# Reading a minibinder's interface with a GpE family phage tail protein

The surface that the binder covers is mostly helical, with some loop, and mixes alanine, leucine and isoleucine with polar and charged side chains. It belongs to a GpE family phage tail protein from Betaproteobacteria. The binder has 70 residues and meets it with two helices and the loop between them.

Target sequence: MRHIHIRQPRAGDLLGVSIKDLLDIEMGALIQVLPKITTPRIRRSEAEQAPPAALIALGARVANLLIDGLQDAQRTMSDDSLRLPPAVEEAMADIATVFHWPMADLRALTIPELLTWHARARARACPDEQD

Starting binder: MKKKKKKKKKKMEKAEEKFAKKLLKSEKKLRKEFPDYDGDDGLWEYVNALKSMFRKLDKELDKEIEKVLK

This is the structural model for those sequences.
């Protein structure tokens, strides 16, 4: 039983990967992400050759981190404004458009932070309200 | 050198394989109940259902491990 630490993913870790696919424990998405967030590092080739049960167990740990973060973000927003972008790049672009943050700061956001700021950016980009 | 620890480890790995298969099957079934969770609505119902599913499956894994250790 190896001690593999999985850290909270950040937006930069999920470039080219769907949050939906990670929640669904899709093996392709998991193989792409594990090398970026594990210590000791699980290389892509190691993940590709790992027993499926081991990958699924790691995938469940990743999904649980995301679920816990999403539940925390929901409590923070106190509404149903959070959405899963098709790609984190879209959320990053929306945030950058509205708040003018550098991409380095956007890449460093945790996924719950990305989604909460994305919701705030969406609210400001939809000016059909008279407040 | 005794191989008792290796034999016990293999039994645990079998229990984990059963867990993995059950988890994938359960997750696919749950997605059918929430087919549009990635759209404008339904995300929170799905996230909460996923958490509940993982909690239930962890309990079932514990039962399978207890069988192995009997």
């Amino acid at each position: 039983m190896r001690h593999i630490h999985i850290r909270q993913p950040r937006a930069g870790d999920l470039l080219g990967v769907s949050i939906k696919d990670l929640l669904d424990i899709e093996m392709g998405a998991l193989i792409q992400v594990l090398p970026k967030i594990t210590t000791p590092r699980i290389r892509r080739s190691e993940a590709e050759q790992a027993p499926p049960a081991a990958l699924i167990a790691l995938g469940a740990r990743v999904a649980n981190l995301l679920i816990d973060g999403l539940q925390d973000a929901q409590r923070t927003m106190s509404d149903d404004s959070l959405r899963l972008p098709p790609a984190v790049e879209e959320a990053m672009a929306d945030i950058a458009t509205v708040f003018h943050w550098p991409m380095a700061d956007l890449r460093a956001l945790t996924i719950p932070e990305l989604l909460t700021w994305h919701a705030r950016a969406r609210a400001r980009a939809c000016p059909d309200e008279q407040d | 050198m005794k191989k008792k620890k290796k034999k016990k480890k293999k039994k645990m790995e079998k229990a984990e394989e059963k867990f993995a298969k059950k988890l994938l099957k359960s997750e696919k079934k749950l997605r059918k109940e929430f087919p549009d969770y990635d759209g404008d609505d339904g995300l929170w119902e799905y996230v909460n259902a996923l958490k509940s599913m993982f909690r239930k499956l962890d309990k079932e894994l514990d039962k399978e491990i207890e069988k192995v250790l009997k």

All structures and binding outcomes here come from computation, not measurement. Each variant is built on the baseline, the best design so far, and compared with it. Replacements are always in the binder.

## 1. p.Asn48Thr

Q: Suppose p.Asn48Thr is introduced. What happens to predicted binding?

A: Probably little changes. Asn48, in the binder's second helix, hydrogen bonds to target Gln71, whereas the shorter threonine only grazes it. That bond seems to add little, perhaps because water can satisfy the same groups. The baseline keeps Asn48.

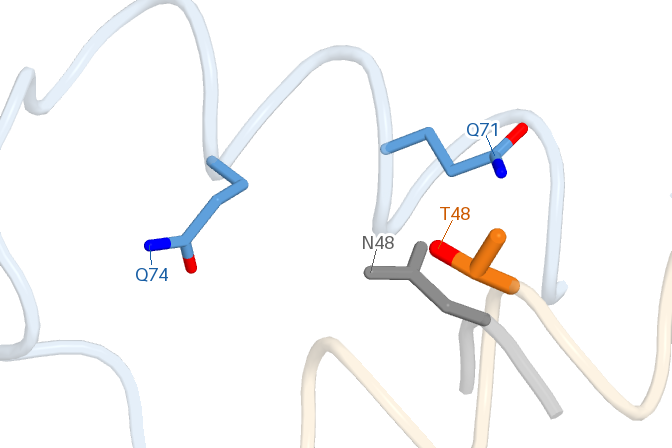
The p.Asn48Thr replacement near target Gln71 and Gln74, with the old side chain gray, the new one orange and target residues blue. In every panel, a dashed line is a polar contact in that particular model; the text goes by what most predictions agree on, which may be fewer bonds.

## 2. p.Trp44Tyr

Q: Is p.Trp44Tyr predicted to strengthen or weaken binding?

A: Neither; predicted binding stays about the same. From the second helix, Trp44 lies against target Leu70, Gln74 and Leu82, while tyrosine retains only Gln74. Binder Leu43 picks up target Leu82 and binder Asp38 reaches target Leu84, which may offset the loss. Trp44 stays.

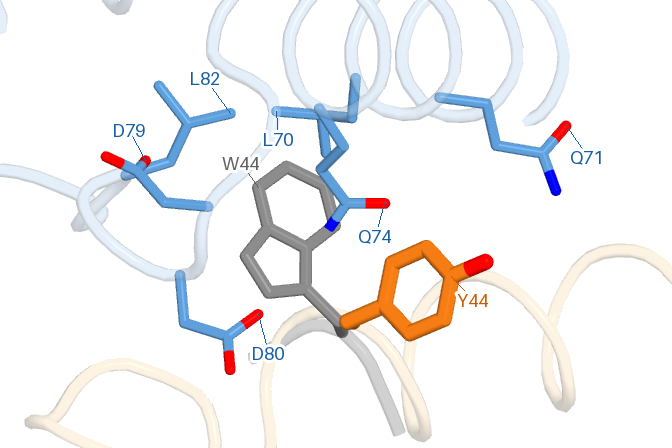
The p.Trp44Tyr replacement with target Leu70, Gln71, Gln74 and Leu82.

## 3. p.Arg31Tyr

Q: What is the binding verdict on p.Arg31Tyr?

A: Unfavorable: weaker predicted binding. Arg31, in the first helix, forms a salt bridge with target Asp24, though it also sits near the like-charged target Lys20. The variant cannot be placed reliably, so its contacts are unknown. Losing the charge pair is a plausible cause, and the baseline keeps arginine.

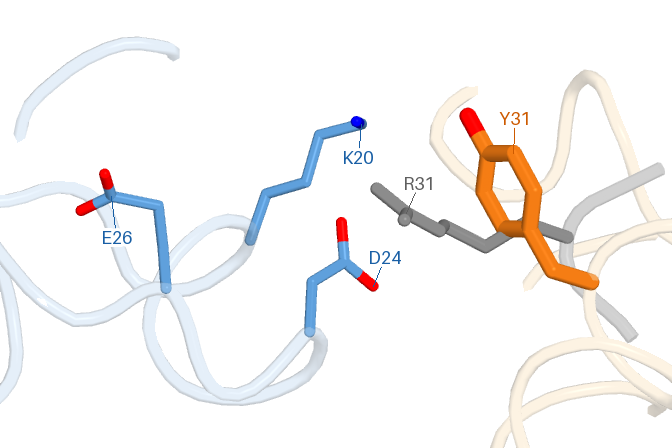
The p.Arg31Tyr replacement beside target Lys20, Asp24 and Glu26.

## 4. p.Lys3Phe + p.Leu50Tyr

Q: Which is predicted to bind more tightly, p.Lys3Phe + p.Leu50Tyr or the baseline?

A: The variant, which becomes the new baseline. Position 3, in the first helix, makes no lasting target contact with either side chain. In the second helix, Leu50 touches target Leu23 and Ile67; tyrosine lays its ring against Ala63 and Ile67. Binder Leu23 gains target Ala60, while binder Phe54 loses target Ala63 and Ile67. Tyr50 is the likelier contributor, but neither replacement is tested alone.

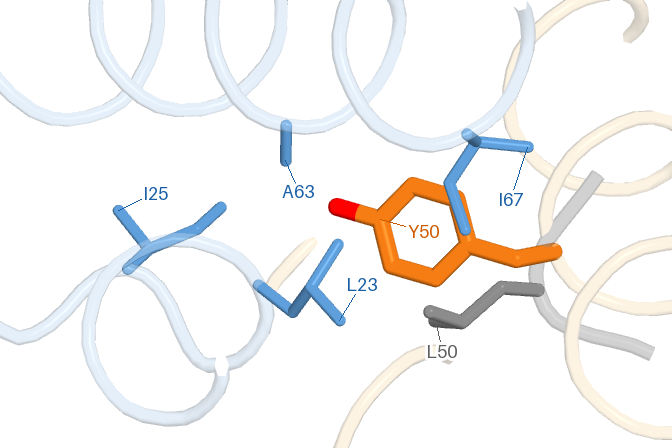
The p.Leu50Tyr replacement among target Leu23, Ile25, Ala63 and Ile67.

## 5. p.Glu27Leu

Q: Claim: p.Glu27Leu is a better binder than the baseline. Agree or disagree?

A: Agree, it is predicted to bind better. Glu27, in the first helix, holds a negative charge near target Asp24 and touches the nonpolar Ile25. Leucine keeps the Ile25 contact, and probably helps by removing the repulsion and matching that oily neighbor. Binder Tyr50 also gains a hydrogen bond to the backbone of target Leu23, although binder Asp40 loses its salt bridge with target Arg83. Leu27 is carried forward.

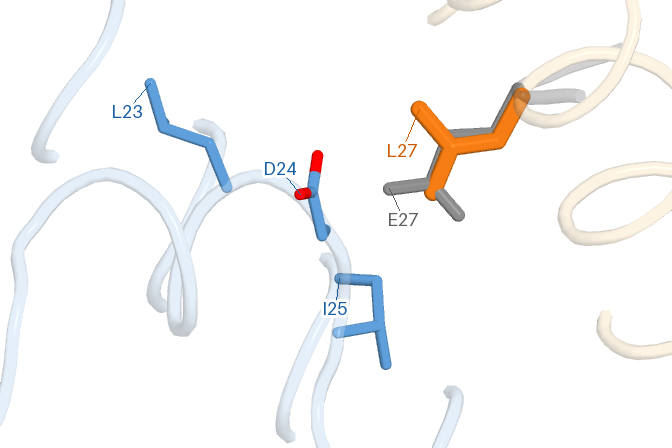
The p.Glu27Leu replacement next to target Leu23, Asp24 and Ile25.

## 6. p.Lys51Pro + p.Phe54Gln

Q: Suppose the second helix receives p.Lys51Pro + p.Phe54Gln. How does predicted binding respond?

A: It weakens sharply. Binder Lys51 forms a salt bridge with target Asp68, hydrogen bonds to Gln71 and rests on Ile67; proline keeps only Ile67. Binder Phe54 covers target Ala60 and Asn64, which glutamine hardly reaches. Proline also lacks the backbone hydrogen that a helix needs for its bonding, so distortion may add to the damage. The two effects cannot be separated, and both replacements are dropped.

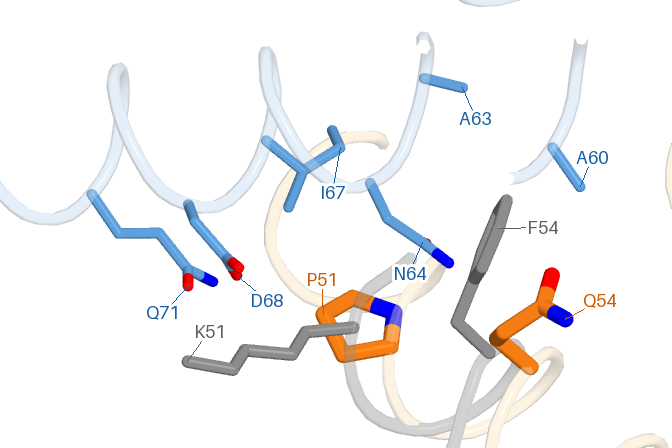
The p.Lys51Pro + p.Phe54Gln replacements facing target Ala60, Asn64, Ile67, Asp68 and Gln71.

## 7. p.Phe19Asn

Q: Should p.Phe19Asn strengthen or weaken modelled binding?

A: It is predicted to weaken it greatly. Phe19, in the first helix, covers target Ala57 and Ala60, and the variant yields no trustworthy arrangement of the complex. Alanines leave room for a broad nonpolar partner, a role that a small polar amide probably cannot fill. Phe19 stays.

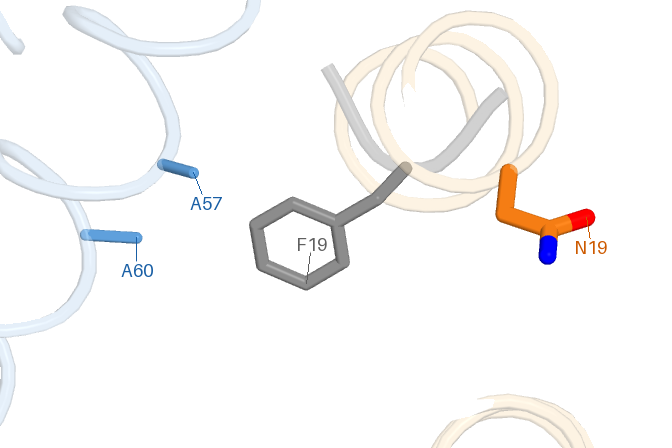
The p.Phe19Asn variant laid onto the baseline's pose, with target Ala57 and Ala60.

## 8. p.Asp40Tyr

Q: What verdict does p.Asp40Tyr receive?

A: Indifferent: no real change in predicted binding. Asp40, in the binder's loop, has a backbone hydrogen bond with target Arg83, whereas tyrosine leans against that arginine. Aromatic rings often sit well on arginine, so this may be an even exchange. The baseline keeps Asp40.

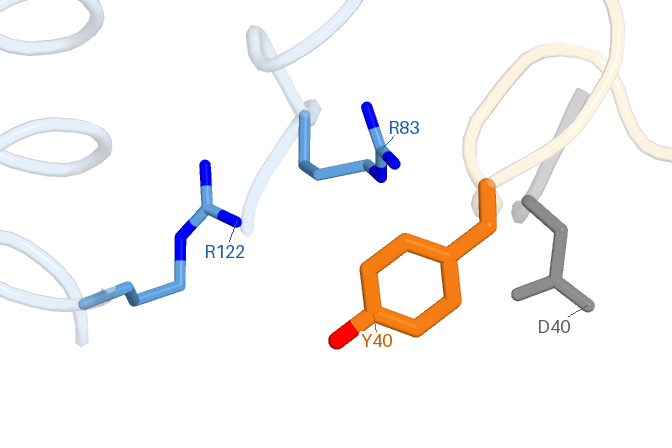
The p.Asp40Tyr replacement near target Arg83 and Arg122.

## 9. p.Gly39Ala + p.Phe54Trp

Q: Compare p.Gly39Ala + p.Phe54Trp with the baseline. Which should bind more tightly?

A: The baseline, by prediction. Gly39, in the binder's loop, brushes target Arg83, and alanine makes no consistent contact. Binder Trp54 meets the same target Ala60 and Asn64 as phenylalanine. Elsewhere, binder Phe19 loses target Ala60, and binder Asn48 and Tyr50 lose their hydrogen bonds, though binder Tyr37 gains one to the backbone of target Lys20. The larger ring may crowd its neighbors, or the loop may need glycine's flexibility. Neither replacement is kept.

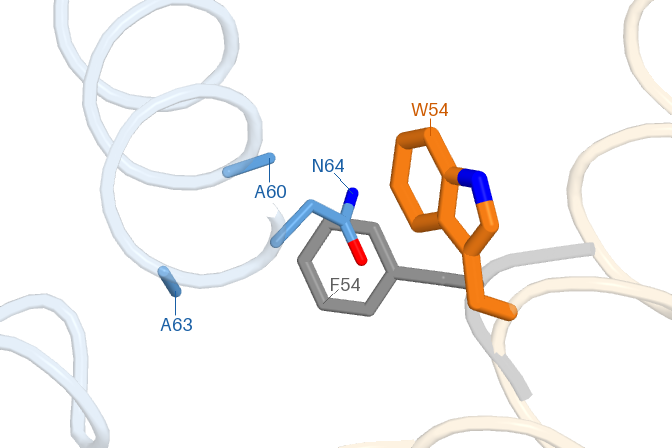
The p.Phe54Trp replacement against target Ala60, Ala63 and Asn64.

## 10. p.Asp38Leu

Q: Claim: p.Asp38Leu improves on the baseline. Agree or disagree?

A: Disagree; it is predicted to bind much worse. At this position in the binder's loop, both side chains touch target Lys20 and Leu84. Binder Tyr50 loses its hydrogen bond to the target backbone, but the contacts hardly explain so large a drop. Aspartate may shape the loop or offer a useful negative charge near the lysine. Asp38 remains.

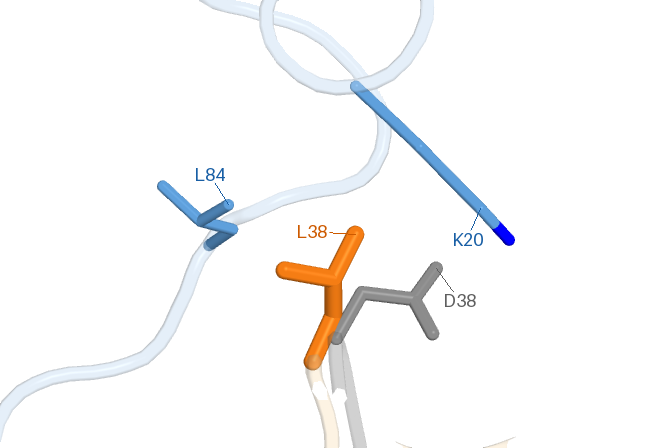
The p.Asp38Leu replacement with target Lys20 and Leu84.

## 11. p.Leu43Glu

Q: Suppose the binder carries p.Leu43Glu. What happens to its predicted binding?

A: It falls steeply. Leu43, in the second helix, nestles against Leu82 and Leu84 in a target loop. With glutamate, the binder's placement is too uncertain to read contacts from. Pulling a charge out of water and setting it among leucines is costly, which probably explains the result. Leu43 is retained.

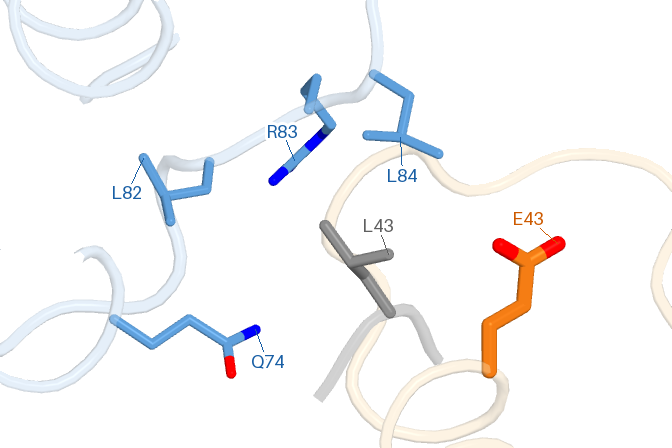
The p.Leu43Glu variant laid onto the baseline's pose, with target Leu82, Arg83 and Leu84.

## 12. p.Leu43His

Q: Is p.Leu43His expected to strengthen or weaken binding?

A: It is predicted to weaken it greatly, and again no dependable model of the complex emerges. Histidine is mostly uncharged but still polar, and its flat ring differs from leucine's branched shape. Together with glutamate, it suggests that target Leu82 and Leu84 need a nonpolar partner, not merely an uncharged one. Leu43 stays.

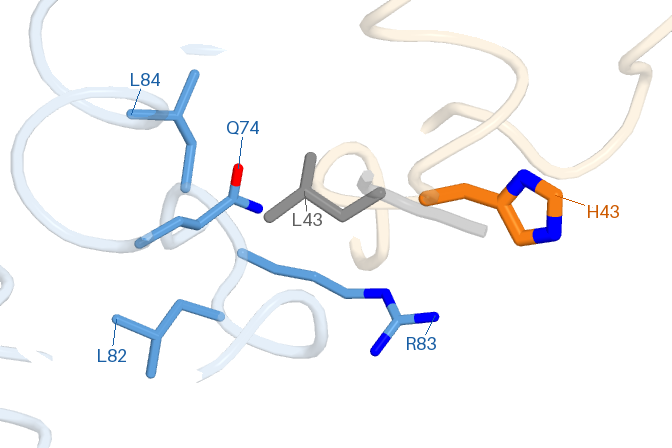
The p.Leu43His replacement near target Gln74, Leu82, Arg83 and Leu84.

## 13. p.Leu24Trp + p.Trp44Leu

Q: What is the verdict on p.Leu24Trp + p.Trp44Leu?

A: Unfavorable: weaker binding is predicted. In the first helix, Leu24 touches target Ile56, and tryptophan adds Ile25. Binder position 44 meets target Gln74 both before and after. However, binder Glu17 loses target Ala53, binder Phe19 loses target Ala60, and the Tyr50 hydrogen bond disappears. Extra bulk at position 24 may displace the helix, but either replacement could be responsible. Both are discarded.

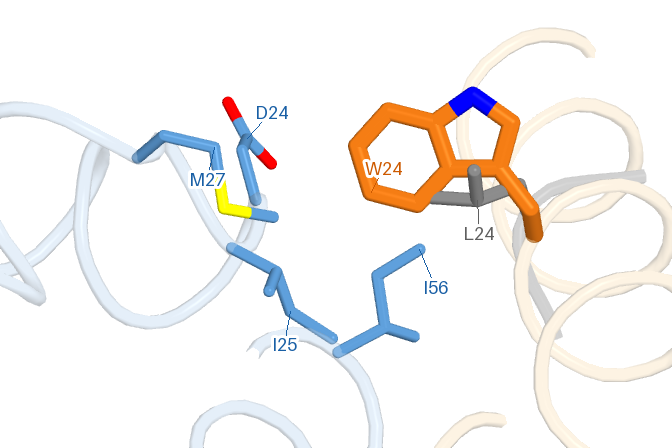
The p.Leu24Trp replacement among target Asp24, Ile25, Met27 and Ile56.

## 14. p.Ser52Lys

Q: Which has the tighter predicted binding, p.Ser52Lys or the baseline?

A: Neither; they look equivalent. Position 52 lies in the second helix, but neither serine nor lysine keeps contact with the target, so the added charge presumably has no partner there. The baseline keeps Ser52.

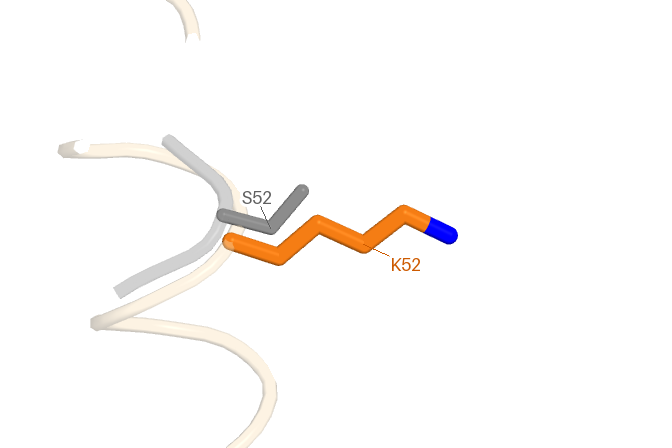
The p.Ser52Lys replacement, with no target residue close enough to be drawn.

## 15. p.Glu16Leu + p.Trp44Met

Q: Claim: p.Glu16Leu + p.Trp44Met outperforms the baseline. Agree or disagree?

A: Agree, its predicted binding is stronger. In the first helix, Glu16 touches target Ala54, while leucine covers both Ala53 and Ala54, a more natural match for methyl groups. Flexible Met44 adds target Gln71 to the Gln74 contact that tryptophan makes. Binder Lys51 shifts its hydrogen bond from target Gln71 to Asn64. The credit cannot be divided, and both replacements enter the baseline.

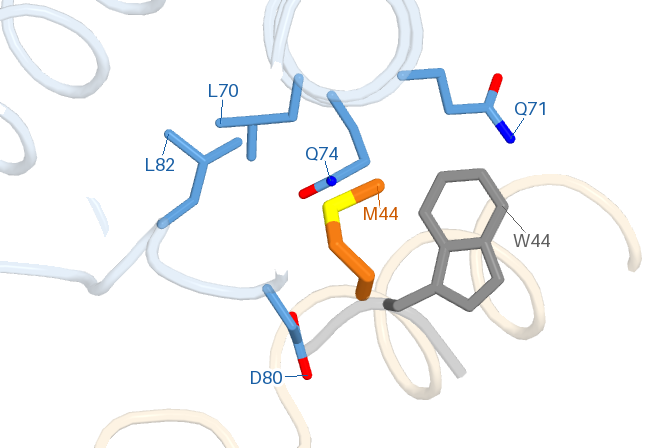
The p.Trp44Met replacement with target Leu70, Gln71, Gln74 and Leu82.

## 16. p.Leu16Val

Q: Suppose p.Leu16Val is introduced. Does predicted binding move?

A: Probably very little. Binder Leu16 spans target Ala53 and Ala54, and the shorter valine reaches only Ala53. Covering Ala54 therefore seems dispensable, and either nonpolar side chain serves. Leu16 stays.

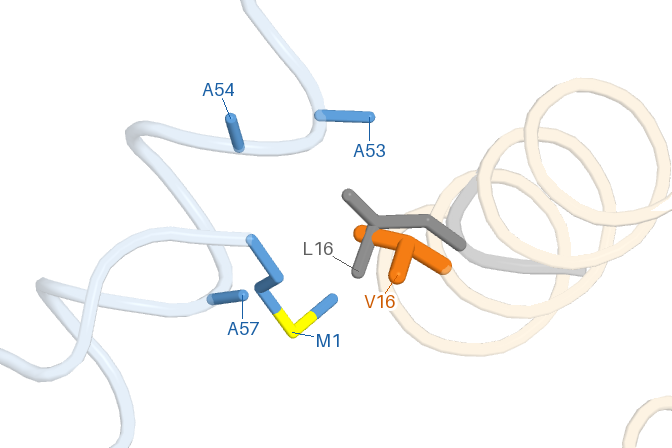
The p.Leu16Val replacement near target Ala53, Ala54 and Ala57.

## 17. p.Met44Phe

Q: Does the prediction for p.Met44Phe point to stronger or weaker binding?

A: Weaker. Phenylalanine keeps target Gln74 but gives up methionine's contact with Gln71. Binder Lys51 switches its hydrogen bond back from target Asn64 to Gln71, and binder Leu16 loses target Ala53 and Ala54. A flexible chain may fit beside these glutamines better than a rigid ring does. Met44 is kept.

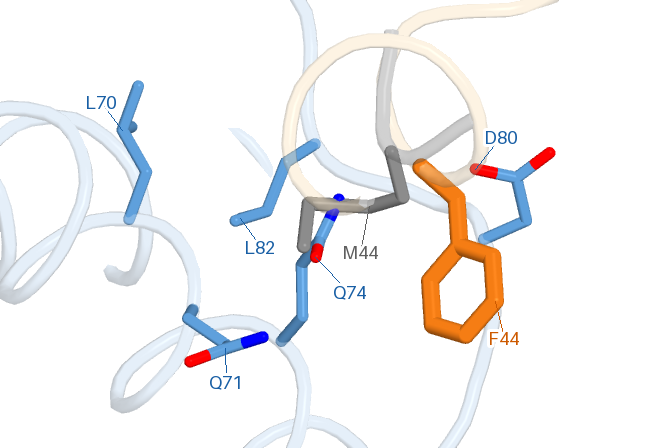
The p.Met44Phe replacement with target Leu70, Gln71, Gln74 and Leu82.

## 18. p.Phe54Leu

Q: What is the binding verdict on p.Phe54Leu?

A: Favorable: stronger predicted binding. Binder Phe54 touches target Ala60, Ala63 and Asn64, while leucine meets only Asn64, and binder Tyr37 loses a hydrogen bond to target Asp24. These losses do not explain the gain. A compact nonpolar side chain may let the helices settle better, a reading compatible with the earlier paired variants carrying tryptophan or glutamine here. Leu54 joins the baseline.

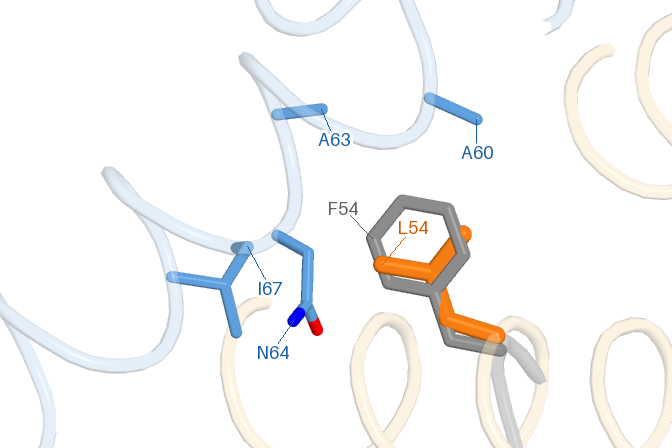
The p.Phe54Leu replacement facing target Ala60, Ala63, Asn64 and Ile67.

## What this target wants from a binder

The best design carries p.Lys3Phe + p.Glu16Leu + p.Glu27Leu + p.Trp44Met + p.Leu50Tyr + p.Phe54Leu. It is predicted to bind far better than the start, with a confidently modelled interface.

Final binder: MKFKKKKKKKKMEKALEKFAKKLLKSLKKLRKEFPDYDGDDGLMEYVNAYKSMLRKLDKELDKEIEKVLK

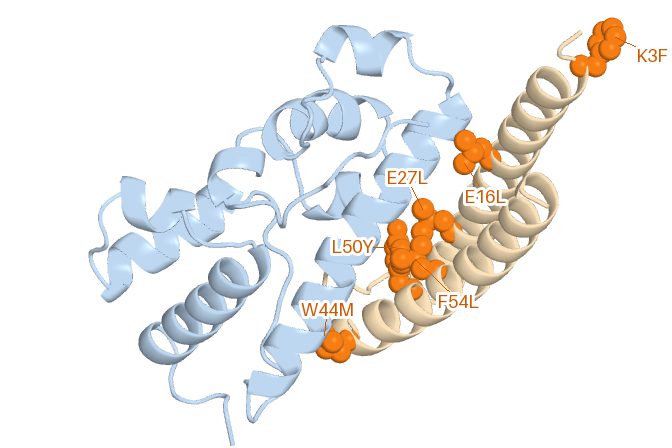
The whole final complex, with the target pale blue, the binder pale orange and side chains that differ from the start as orange spheres.

The predictions favor nonpolar side chains over the target's nonpolar patches: binder Phe19 on target Ala57 and Ala60, binder Leu43 on target Leu82 and Leu84, and binder Leu27 beside target Ile25. Leucine or valine suits binder position 16, over target Ala53. Binder Tyr50, introduced only as part of a pair, combines a ring against target Ile67 with a hydrogen bond to the backbone of target Leu23. Methionine at binder position 44 and leucine at 54 each fare better than phenylalanine.

Among charged residues, the predictions favor keeping binder Arg31 opposite target Asp24 and binder Asp38 near target Lys20. Binder Lys51 pairs with target Asp68, though its value is not tested alone. Binder positions 40, 48 and 52 tolerate the replacements tried.

The predictions argue against polar side chains at binder positions 19 and 43 and against a negative charge at position 27. Less certainly, since the evidence comes from paired replacements, they also disfavor proline within the second helix and tryptophan at binder positions 24 and 54.